Scientist: The target is Integron, from Bermanella marisrubri: MFRESKLKHYLFLGLLVIAANKVCAESVPVMVGGYEELDACSTLAAITERMPLFSAPNASTKVVVTMEKGTYFVICDSAIGGWSGIVFGDDLSSCGLTSPIATRKPYGGECHSGWIKSEKIEIIAG

The starting nanobody, numbered sequentially along its chain, is: DVQLVESGGGLVQPGGSLRLSCAASESISGIFALAWYRQGPGEQRELVAVIMRSGNIGYADSVKGRFTISRDNAKNMVYLLMSNLRPEDTAVYYCNRIDPGPWGQGTQVTVSS

Predicted complex (target, then binder):
Amino acid sequence: MFRESKLKHYLFLGLLVIAANKVCAESVPVMVGGYEELDACSTLAAITERMPLFSAPNASTKVVVTMEKGTYFVICDSAIGGWSGIVFGDDLSSCGLTSPIATRKPYGGECHSGWIKSEKIEIIAG
Amino acid sequence: DVQLVESGGGLVQPGGSLRLSCAASESISGIFALAWYRQGPGEQRELVAVIMRSGNIGYADSVKGRFTISRDNAKNMVYLLMSNLRPEDTAVYYCNRIDPGPWGQGTQVTVSS
């Protein structure tokens, strides 16, 4: 008599439905170049905590990659709401940003690019 | 892979000055950012100064106003001019890219009375 009531209780507790968070498909390219500077992006910075890099300046968008605390990157772009458009990779010298780009254009190189909140950034040289 | 060789370390009294040199095996003109790091006894290696190809410079707070980084692309050299040295500046100093390649032997700086 006592065994069946306990089993029914656990079965009801096991029907917890976890709603999936919707991820926005929005993607906004990081723009590089187009200024009087010699290099396409000249501000060096580091991330102050482990955080995702987003595909657009909106935290509901796709995560491009997760950045570890202390990762160095360059700031190339900005957006309203306190967003920085950045580029980073294993070797910043290989990201195609060490020479001028005369016309401002979407980043198309081999490194990661995306958007992070500016308050999570420490400027290293800039 | 560029090789970077540090030199110019030594024993100096507090308040003294030293100039560290970093000789590159290849042209540094295309290297995005070059840096000096240091590692004190029992400590983790820390960034001291960085100079970008653009000419932008950054310093650790502990050395601002006392240390000067420079690069000479024609000579393939990076320098660290250290002034008003303190005992806490005692460390092995390393030169590398900001996204580091292989570490060199470094150059010992000892600040002691």

Colleague: Every structure and binding outcome here is computed rather than measured.

Scientist: In the binder, CDR2's Val50 touches target Leu44, while CDR3's Asp99 lies against the like-charged target Asp91 and hydrogen-bonds to target Leu92's backbone. Is predicted complex formation favoured or disfavoured by V50M with D99R?

Colleague: Strongly disfavoured, so the starting design remains the parent. No reliable binding pose emerges. Reversing the charge looks attractive, but a longer side chain at either position may not fit.

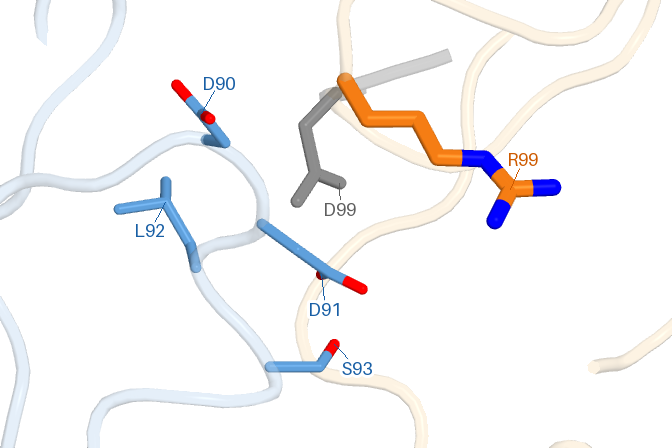
D99R near target Asp90, Asp91, Leu92 and Ser93, with the old side chain gray, the new one orange and target residues blue. In every panel, a dashed line is a polar contact in that particular model; a bond that most other predictions lack is treated as absent in the text.

Scientist: In CDR2, Arg53 forms a salt bridge with target Asp39, and touches target Thr98 while hydrogen-bonding to its backbone. Binder Ser54 grazes target Asp39 and Ser42. Assume R53S and S54I are introduced. Is binding predicted to drop?

Colleague: No, it's predicted to rise, and this mutant becomes the parent. Ser53 gives up the salt bridge but keeps the hydrogen bond, Ile54 rests on target Ser42, and binder Phe32 gains contact with target Leu97. The added packing may outweigh the lost charge pair.

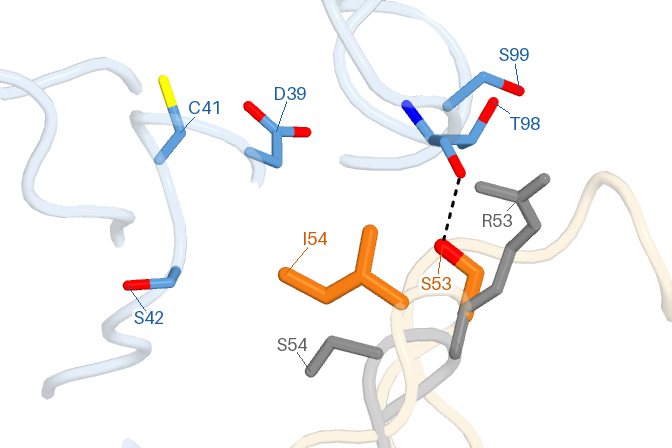
R53S and S54I beside target Asp39, Ser42 and Thr98.

Scientist: Binder Ile54 now meets target Ser42, while binder Asn56 hydrogen-bonds to that residue's backbone and touches target Gly126. With I54R and N56T, would predicted binding suffer?

Colleague: No, it would hold steady, and the parent stays. Arg54 forms a salt bridge with target Asp39 and a hydrogen bond to target Ser99's backbone. Thr56 preserves the asparagine's contacts and adds target Ala125. The cost of stripping water from charged groups may cancel the gains.

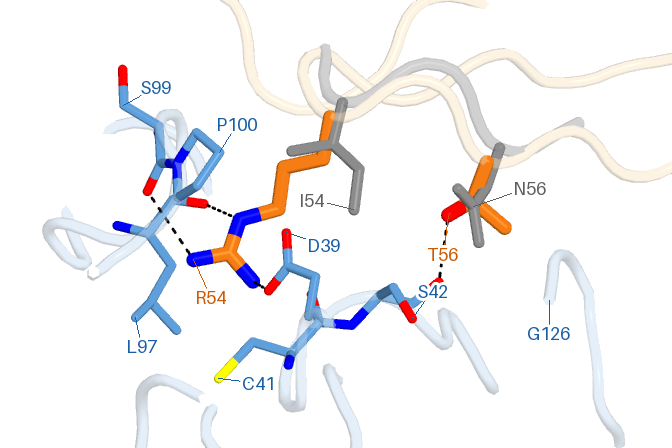
I54R and N56T with target Asp39, Ser42, Ser99 and Gly126.

Scientist: CDR1's Ile31 brushes target Ser93, and binder Ser53 bonds to target Thr98's backbone. Does I31N with S53A give better predicted affinity than the parent has?

Colleague: No, far poorer, with no dependable placement on the target. Alanine lacks serine's hydrogen-bonding hydroxyl, a plausible cause, though I31N may contribute.

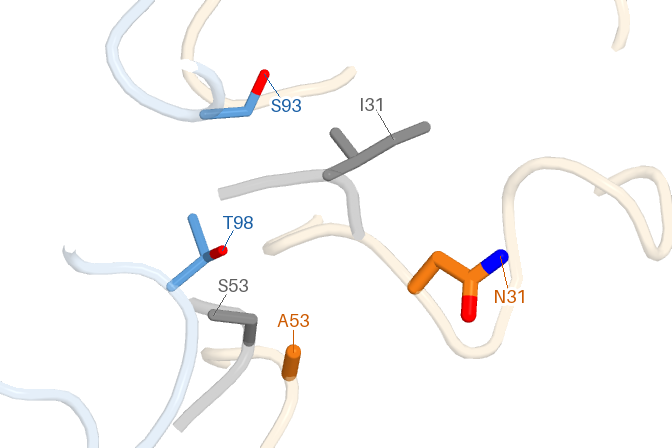
S53A and I31N with target Ser93 and Thr98.

Scientist: In CDR3, Ile98 sits against target Leu44 and Tyr72, and Asp99 touches and hydrogen-bonds to target Leu92, near target Asp91. Is the modelled complex favoured or disfavoured by I98H with D99H?

Colleague: Heavily disfavoured, and its geometry is uncertain. Histidine is probably a poor substitute on that hydrophobic patch, and may not reproduce aspartate's bond to the backbone.

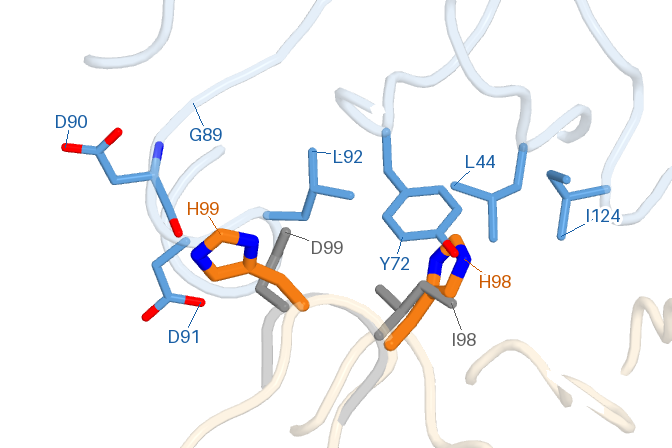
D99H and I98H placed on the parent's pose, near target Leu44, Tyr72, Asp91 and Leu92.

Scientist: In CDR2, Ile57 only skims target Ala125 and Gly126, and Tyr59 skims target Ile124. Assume I57P and Y59D are introduced. Is binding predicted to drop?

Colleague: No, it's predicted to stay level, and neither is kept. Both positions remain peripheral. Binder Ile54 gains target Ser99 and Pro100, binder Asn56 trades its bond to target Ser42 for a backbone bond with target Gly126, and binder Asp99 loses packing against target Leu92. These shifts seem to balance.

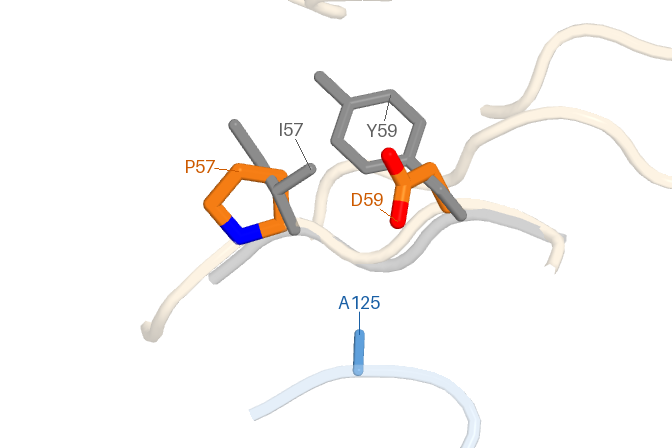
I57P and Y59D with target Ala125.

Scientist: CDR1's Ala33 just reaches target Leu44, and binder Ile98 covers target Leu44 and Tyr72. If A33V and I98K were made, would predicted binding suffer?

Colleague: Yes, severely, with no credible pose. Lysine would put a charge on a hydrophobic surface, and valine may crowd it.

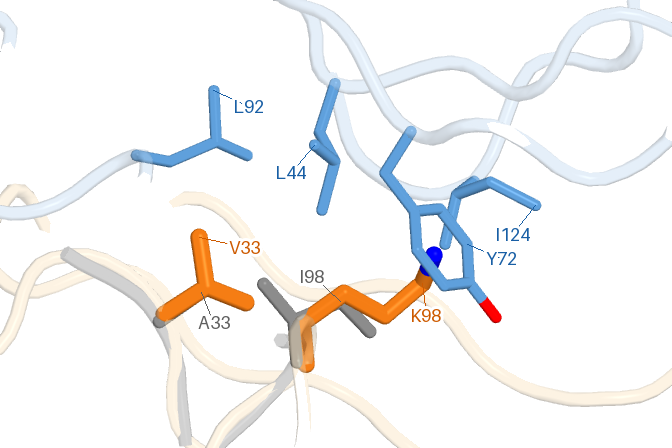
I98K and A33V overlaid on the parent's pose, with target Leu44 and Tyr72.

Scientist: CDR1's Phe32 nestles among target Val74, Leu92, Ser93, Leu97 and Thr98, its backbone bonding to Ser93. Binder Asp99 still bonds to target Leu92, near target Asp91. Does F32G with D99K improve predicted affinity?

Colleague: No, it is much poorer, and the arrangement is unresolved. Glycine presumably leaves that largely hydrophobic pocket empty, and a positive charge near target Asp91 brings no rescue.

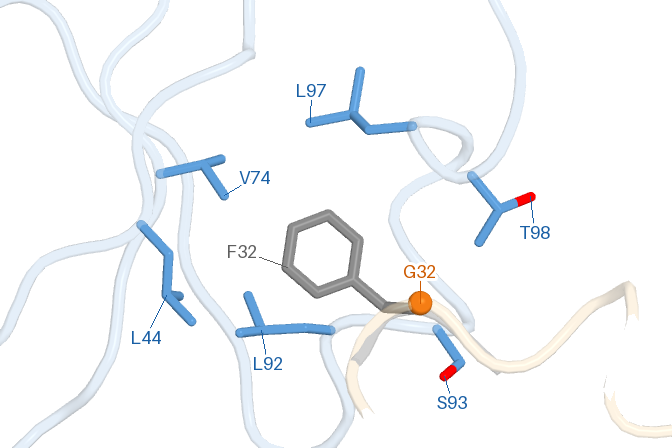
F32G placed on the parent's pose, among target Val74, Leu92, Ser93, Leu97 and Thr98.

Scientist: With binder Phe32 in that pocket and Ile57 at the edge of target Ala125 and Gly126, is predicted complex formation favoured or disfavoured by F32R with I57L?

Colleague: Strongly disfavoured. Arg32 hydrogen-bonds to the backbones of target Ala40, Cys41 and Leu97 but loses target Val74, while Leu57 stays marginal. The new bonds probably cannot repay the cost of burying a charge.

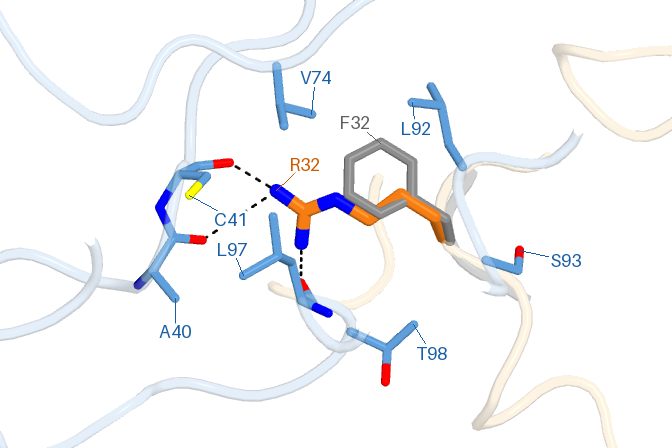
F32R with target Ala40, Cys41, Val74 and Leu97.

Scientist: In this parent, binder Val50 touches target Ile124, and binder Ile98 touches target Leu44 and Tyr72. Assume V50F and I98L are introduced. Is binding predicted to drop?

Colleague: Yes, sharply, and no trustworthy pose remains. Both mutations are hydrophobic, so shape is the likely problem: phenylalanine's bulk, leucine's different branching, or both.

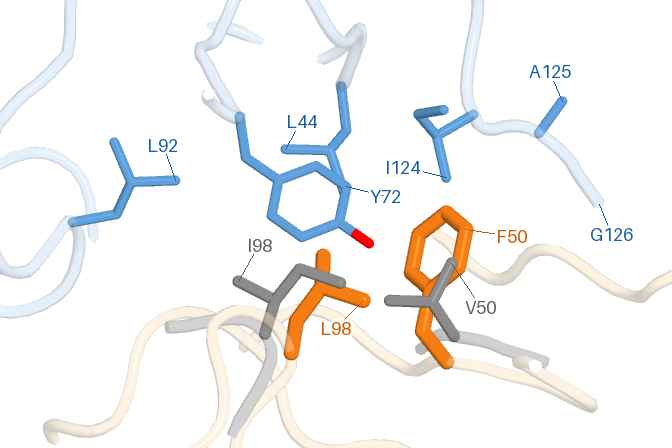
V50F and I98L near target Leu44, Tyr72 and Ile124.

Scientist: Binder Phe32 still occupies the pocket around target Leu92, and binder Ile57 grazes target Ala125 and Gly126. If F32L and I57T were made, would predicted binding suffer?

Colleague: No, it would improve, making this the parent. Leu32 keeps the same partners, suggesting the pocket needs no aromatic ring. Thr57 remains peripheral, where a polar group may be more comfortable. Binder Met52 gains target Thr43, while binder Asp99 loses packing against target Leu92. Neither mutation can be credited alone.

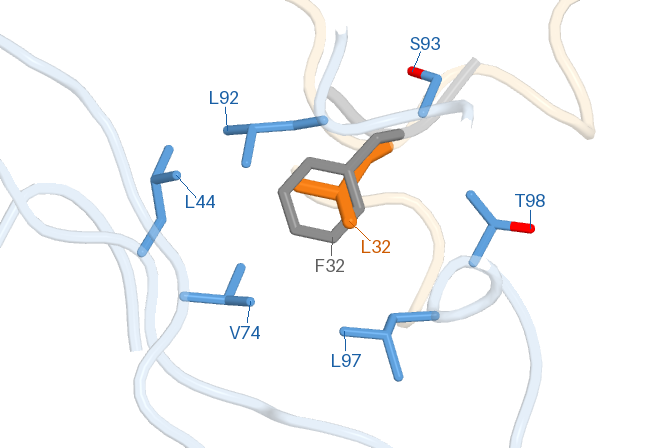
F32L among target Val74, Leu92, Ser93, Leu97 and Thr98.

Scientist: Binder Leu32 now holds that pocket, and CDR2's Met52 lies across target Ser42, Thr43, Leu44 and Ala125. Does L32T with M52F give better predicted affinity?

Colleague: No, far poorer, without a settled pose. Threonine may be too small and polar, and a rigid ring may not follow the target strand as flexible methionine does.

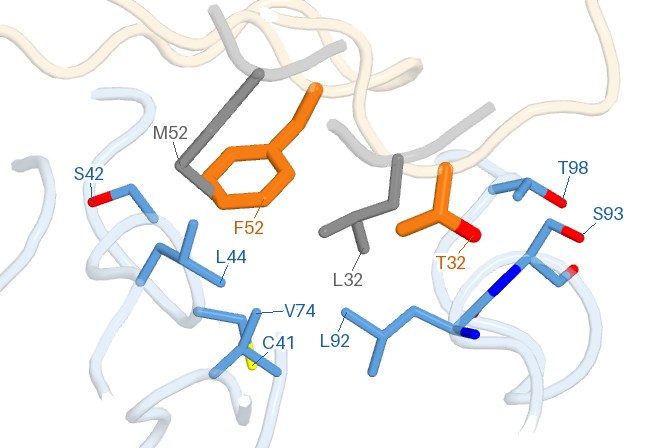
L32T and M52F with target Ser42, Leu44, Val74 and Leu92.

Scientist: Binder Ile31 and Tyr59 make only glancing contact with target Ser93 and Ile124, respectively. Is the modelled complex favoured or disfavoured by I31S with Y59K?

Colleague: Greatly disfavoured. Their own contacts are unchanged and don't explain it. However, binder Leu32 loses target Val74 and Leu97, and binder Asn56 loses target Gly126, so the mutations may disturb how the loops sit.

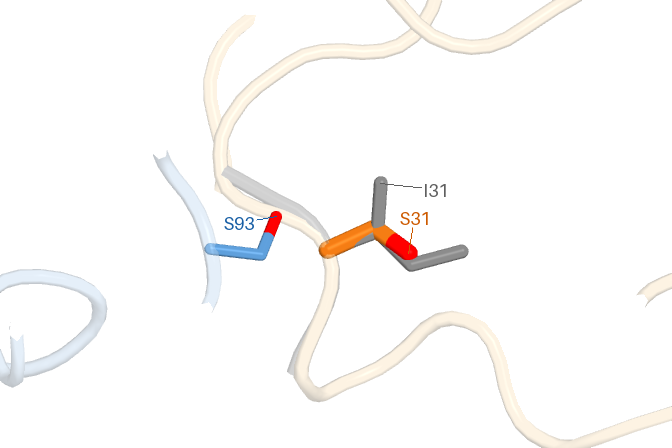
I31S beside target Ser93.

Scientist: Binder Met52 spans target Ser42 to Leu44 and Ala125, while CDR2's Gly58 lightly meets target Ile124 and Ala125. Assume M52F and G58A are introduced. Is binding predicted to drop?

Colleague: Yes, steeply, with no reliable docking. Phenylalanine at 52 is again suspect, but it never appears alone, and position 58 may lack room even for a methyl group.

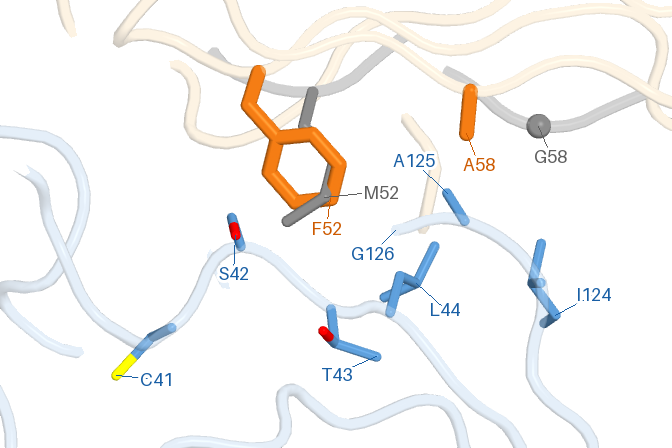
M52F and G58A with target Ser42, Leu44, Ile124 and Ala125.

Scientist: Binder Leu32 reaches target Val74 and Leu97 in its pocket, and binder Ala33 brushes target Leu44. If L32Y and A33S were made, would predicted binding suffer?

Colleague: Yes, badly, leaving the pose uncertain. Since phenylalanine fits at 32, the added hydroxyls, either or both, may be unwelcome in these hydrophobic surroundings.

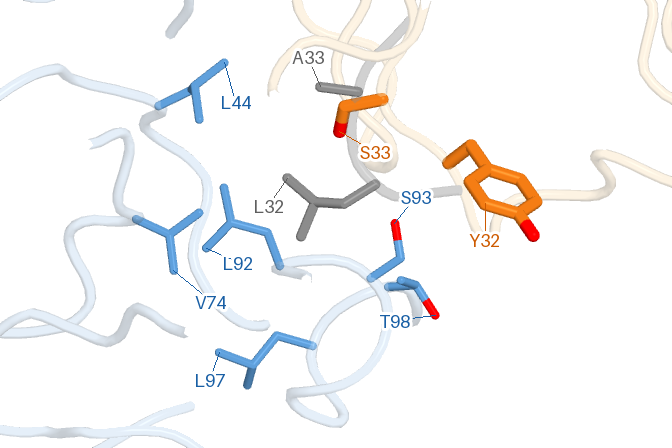
L32Y and A33S overlaid on the parent's pose, with target Leu44, Val74, Leu92 and Leu97.

Scientist: Binder Gly58 skims target Ile124 and Ala125, and binder Ile98 rests on target Leu44 and Tyr72. Does G58R with I98P give better predicted affinity?

Colleague: No, much poorer. Arg58 contacts target Ile123 and Ala125. Pro98 keeps isoleucine's partners, adding target Ile124 and a backbone hydrogen bond to target Tyr72. Yet binder Leu32, Val50 and Asn56 lose target Leu97, Ile124 and Gly126, respectively. The local gains may come at the expense of overall fit.

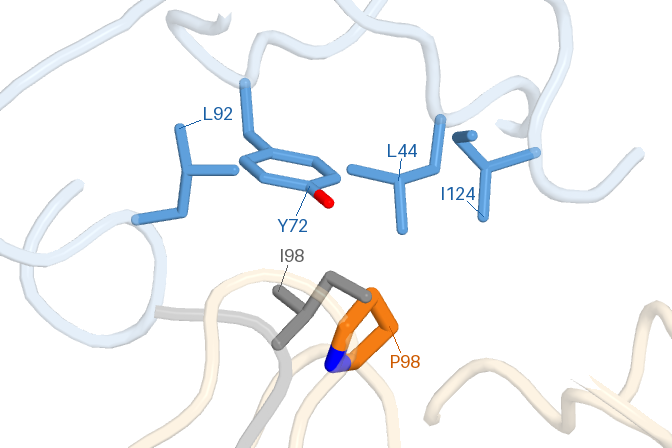
I98P with target Leu44, Tyr72 and Ile124.

Scientist: Binder Leu32 touches target Val74, Leu92, Ser93, Leu97 and Thr98, whereas CDR3's Pro100 has no lasting target partner. Is predicted complex formation favoured or disfavoured by L32I with P100G?

Colleague: Favoured, and this mutant becomes the parent. Ile32 loses target Val74 and Leu97 but keeps the rest, and Gly100 also lacks a regular partner, so their contacts don't explain the gain. Binder Thr57 gains a backbone-to-backbone hydrogen bond with target Gly126, although binder Asp99 comes close to target Asp91. Perhaps the loops settle more comfortably.

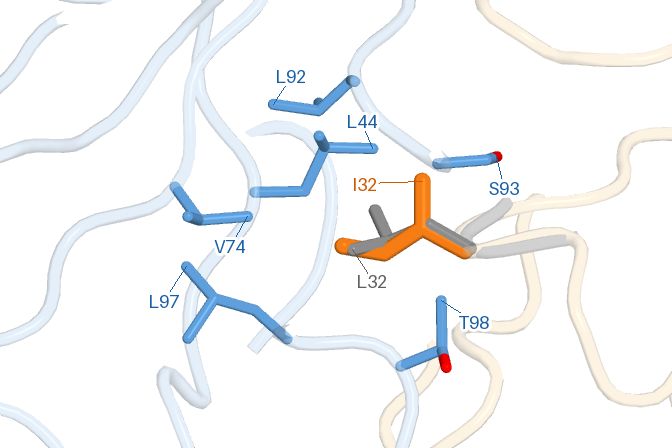
L32I among target Val74, Leu92, Ser93, Leu97 and Thr98.

Scientist: Binder Ile54 leans on target Ser42, and binder Gly58 grazes target Ile124 and Ala125. Assume I54W and G58V are introduced. Is binding predicted to drop?

Colleague: Yes, by a lot, with no convincing pose, so the parent stays. Position 54 accommodates a long, flexible arginine, but tryptophan may be too broad, or valine may not fit in glycine's place.

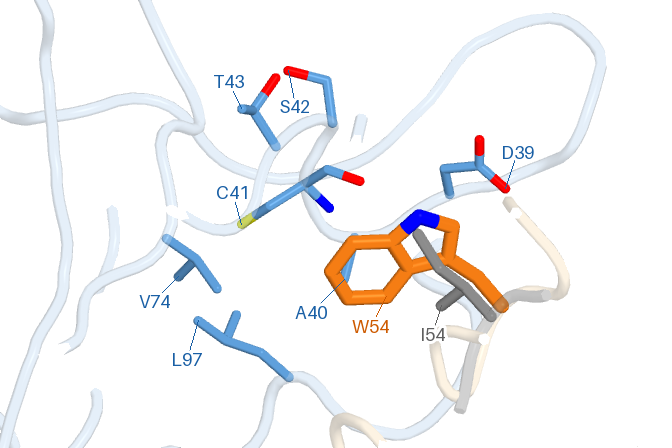
I54W near target Asp39, Cys41 and Ser42.

Scientist: Which design comes out best overall?

Colleague: The one carrying F32I, R53S, S54I, I57T and P100G. It has a confidently modelled interface and is predicted to bind far better than the start: DVQLVESGGGLVQPGGSLRLSCAASESISGIIALAWYRQGPGEQRELVAVIMSIGNTGYADSVKGRFTISRDNAKNMVYLLMSNLRPEDTAVYYCNRIDGGPWGQGTQVTVSS

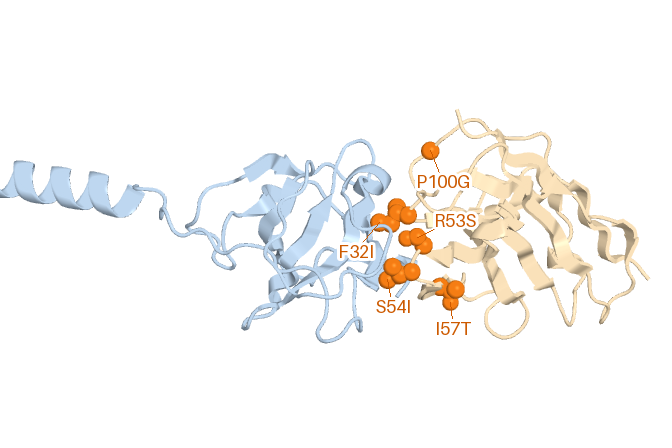
The whole final complex, with the target pale blue, the binder pale orange and side chains that differ from the start as orange spheres.

Scientist: What does this target want from a binder?

Colleague: The mutations come in pairs, so preferences at single positions are inferences. The predictions favour a hydrophobic core: isoleucine or leucine at binder position 32 against target Leu92, Ser93 and Thr98, binder Ile98 on target Leu44 and Tyr72, flexible binder Met52 along target Ser42 to Leu44, and compact binder Val50 by target Ile124 and Ala125.

Around that core, they favour hydrogen bonds to the target's backbone, from binder Ser53, Asn56, Thr57 and Asp99 to target Thr98, Ser42, Gly126 and Leu92, respectively. Binder Ile54 adds packing against target Ser42, and binder Arg97, never varied, forms a salt bridge with target Asp91.

The predictions argue against charged, polar or tiny residues at binder position 32, rings at 50 or 52, and replacing Ile98 or Asp99, despite the latter's like-charged neighbour. Binder Ile31, Ala33 and Gly58 also seem best left alone: they hardly reach the target, yet every mutant that changes one is predicted to bind far worse.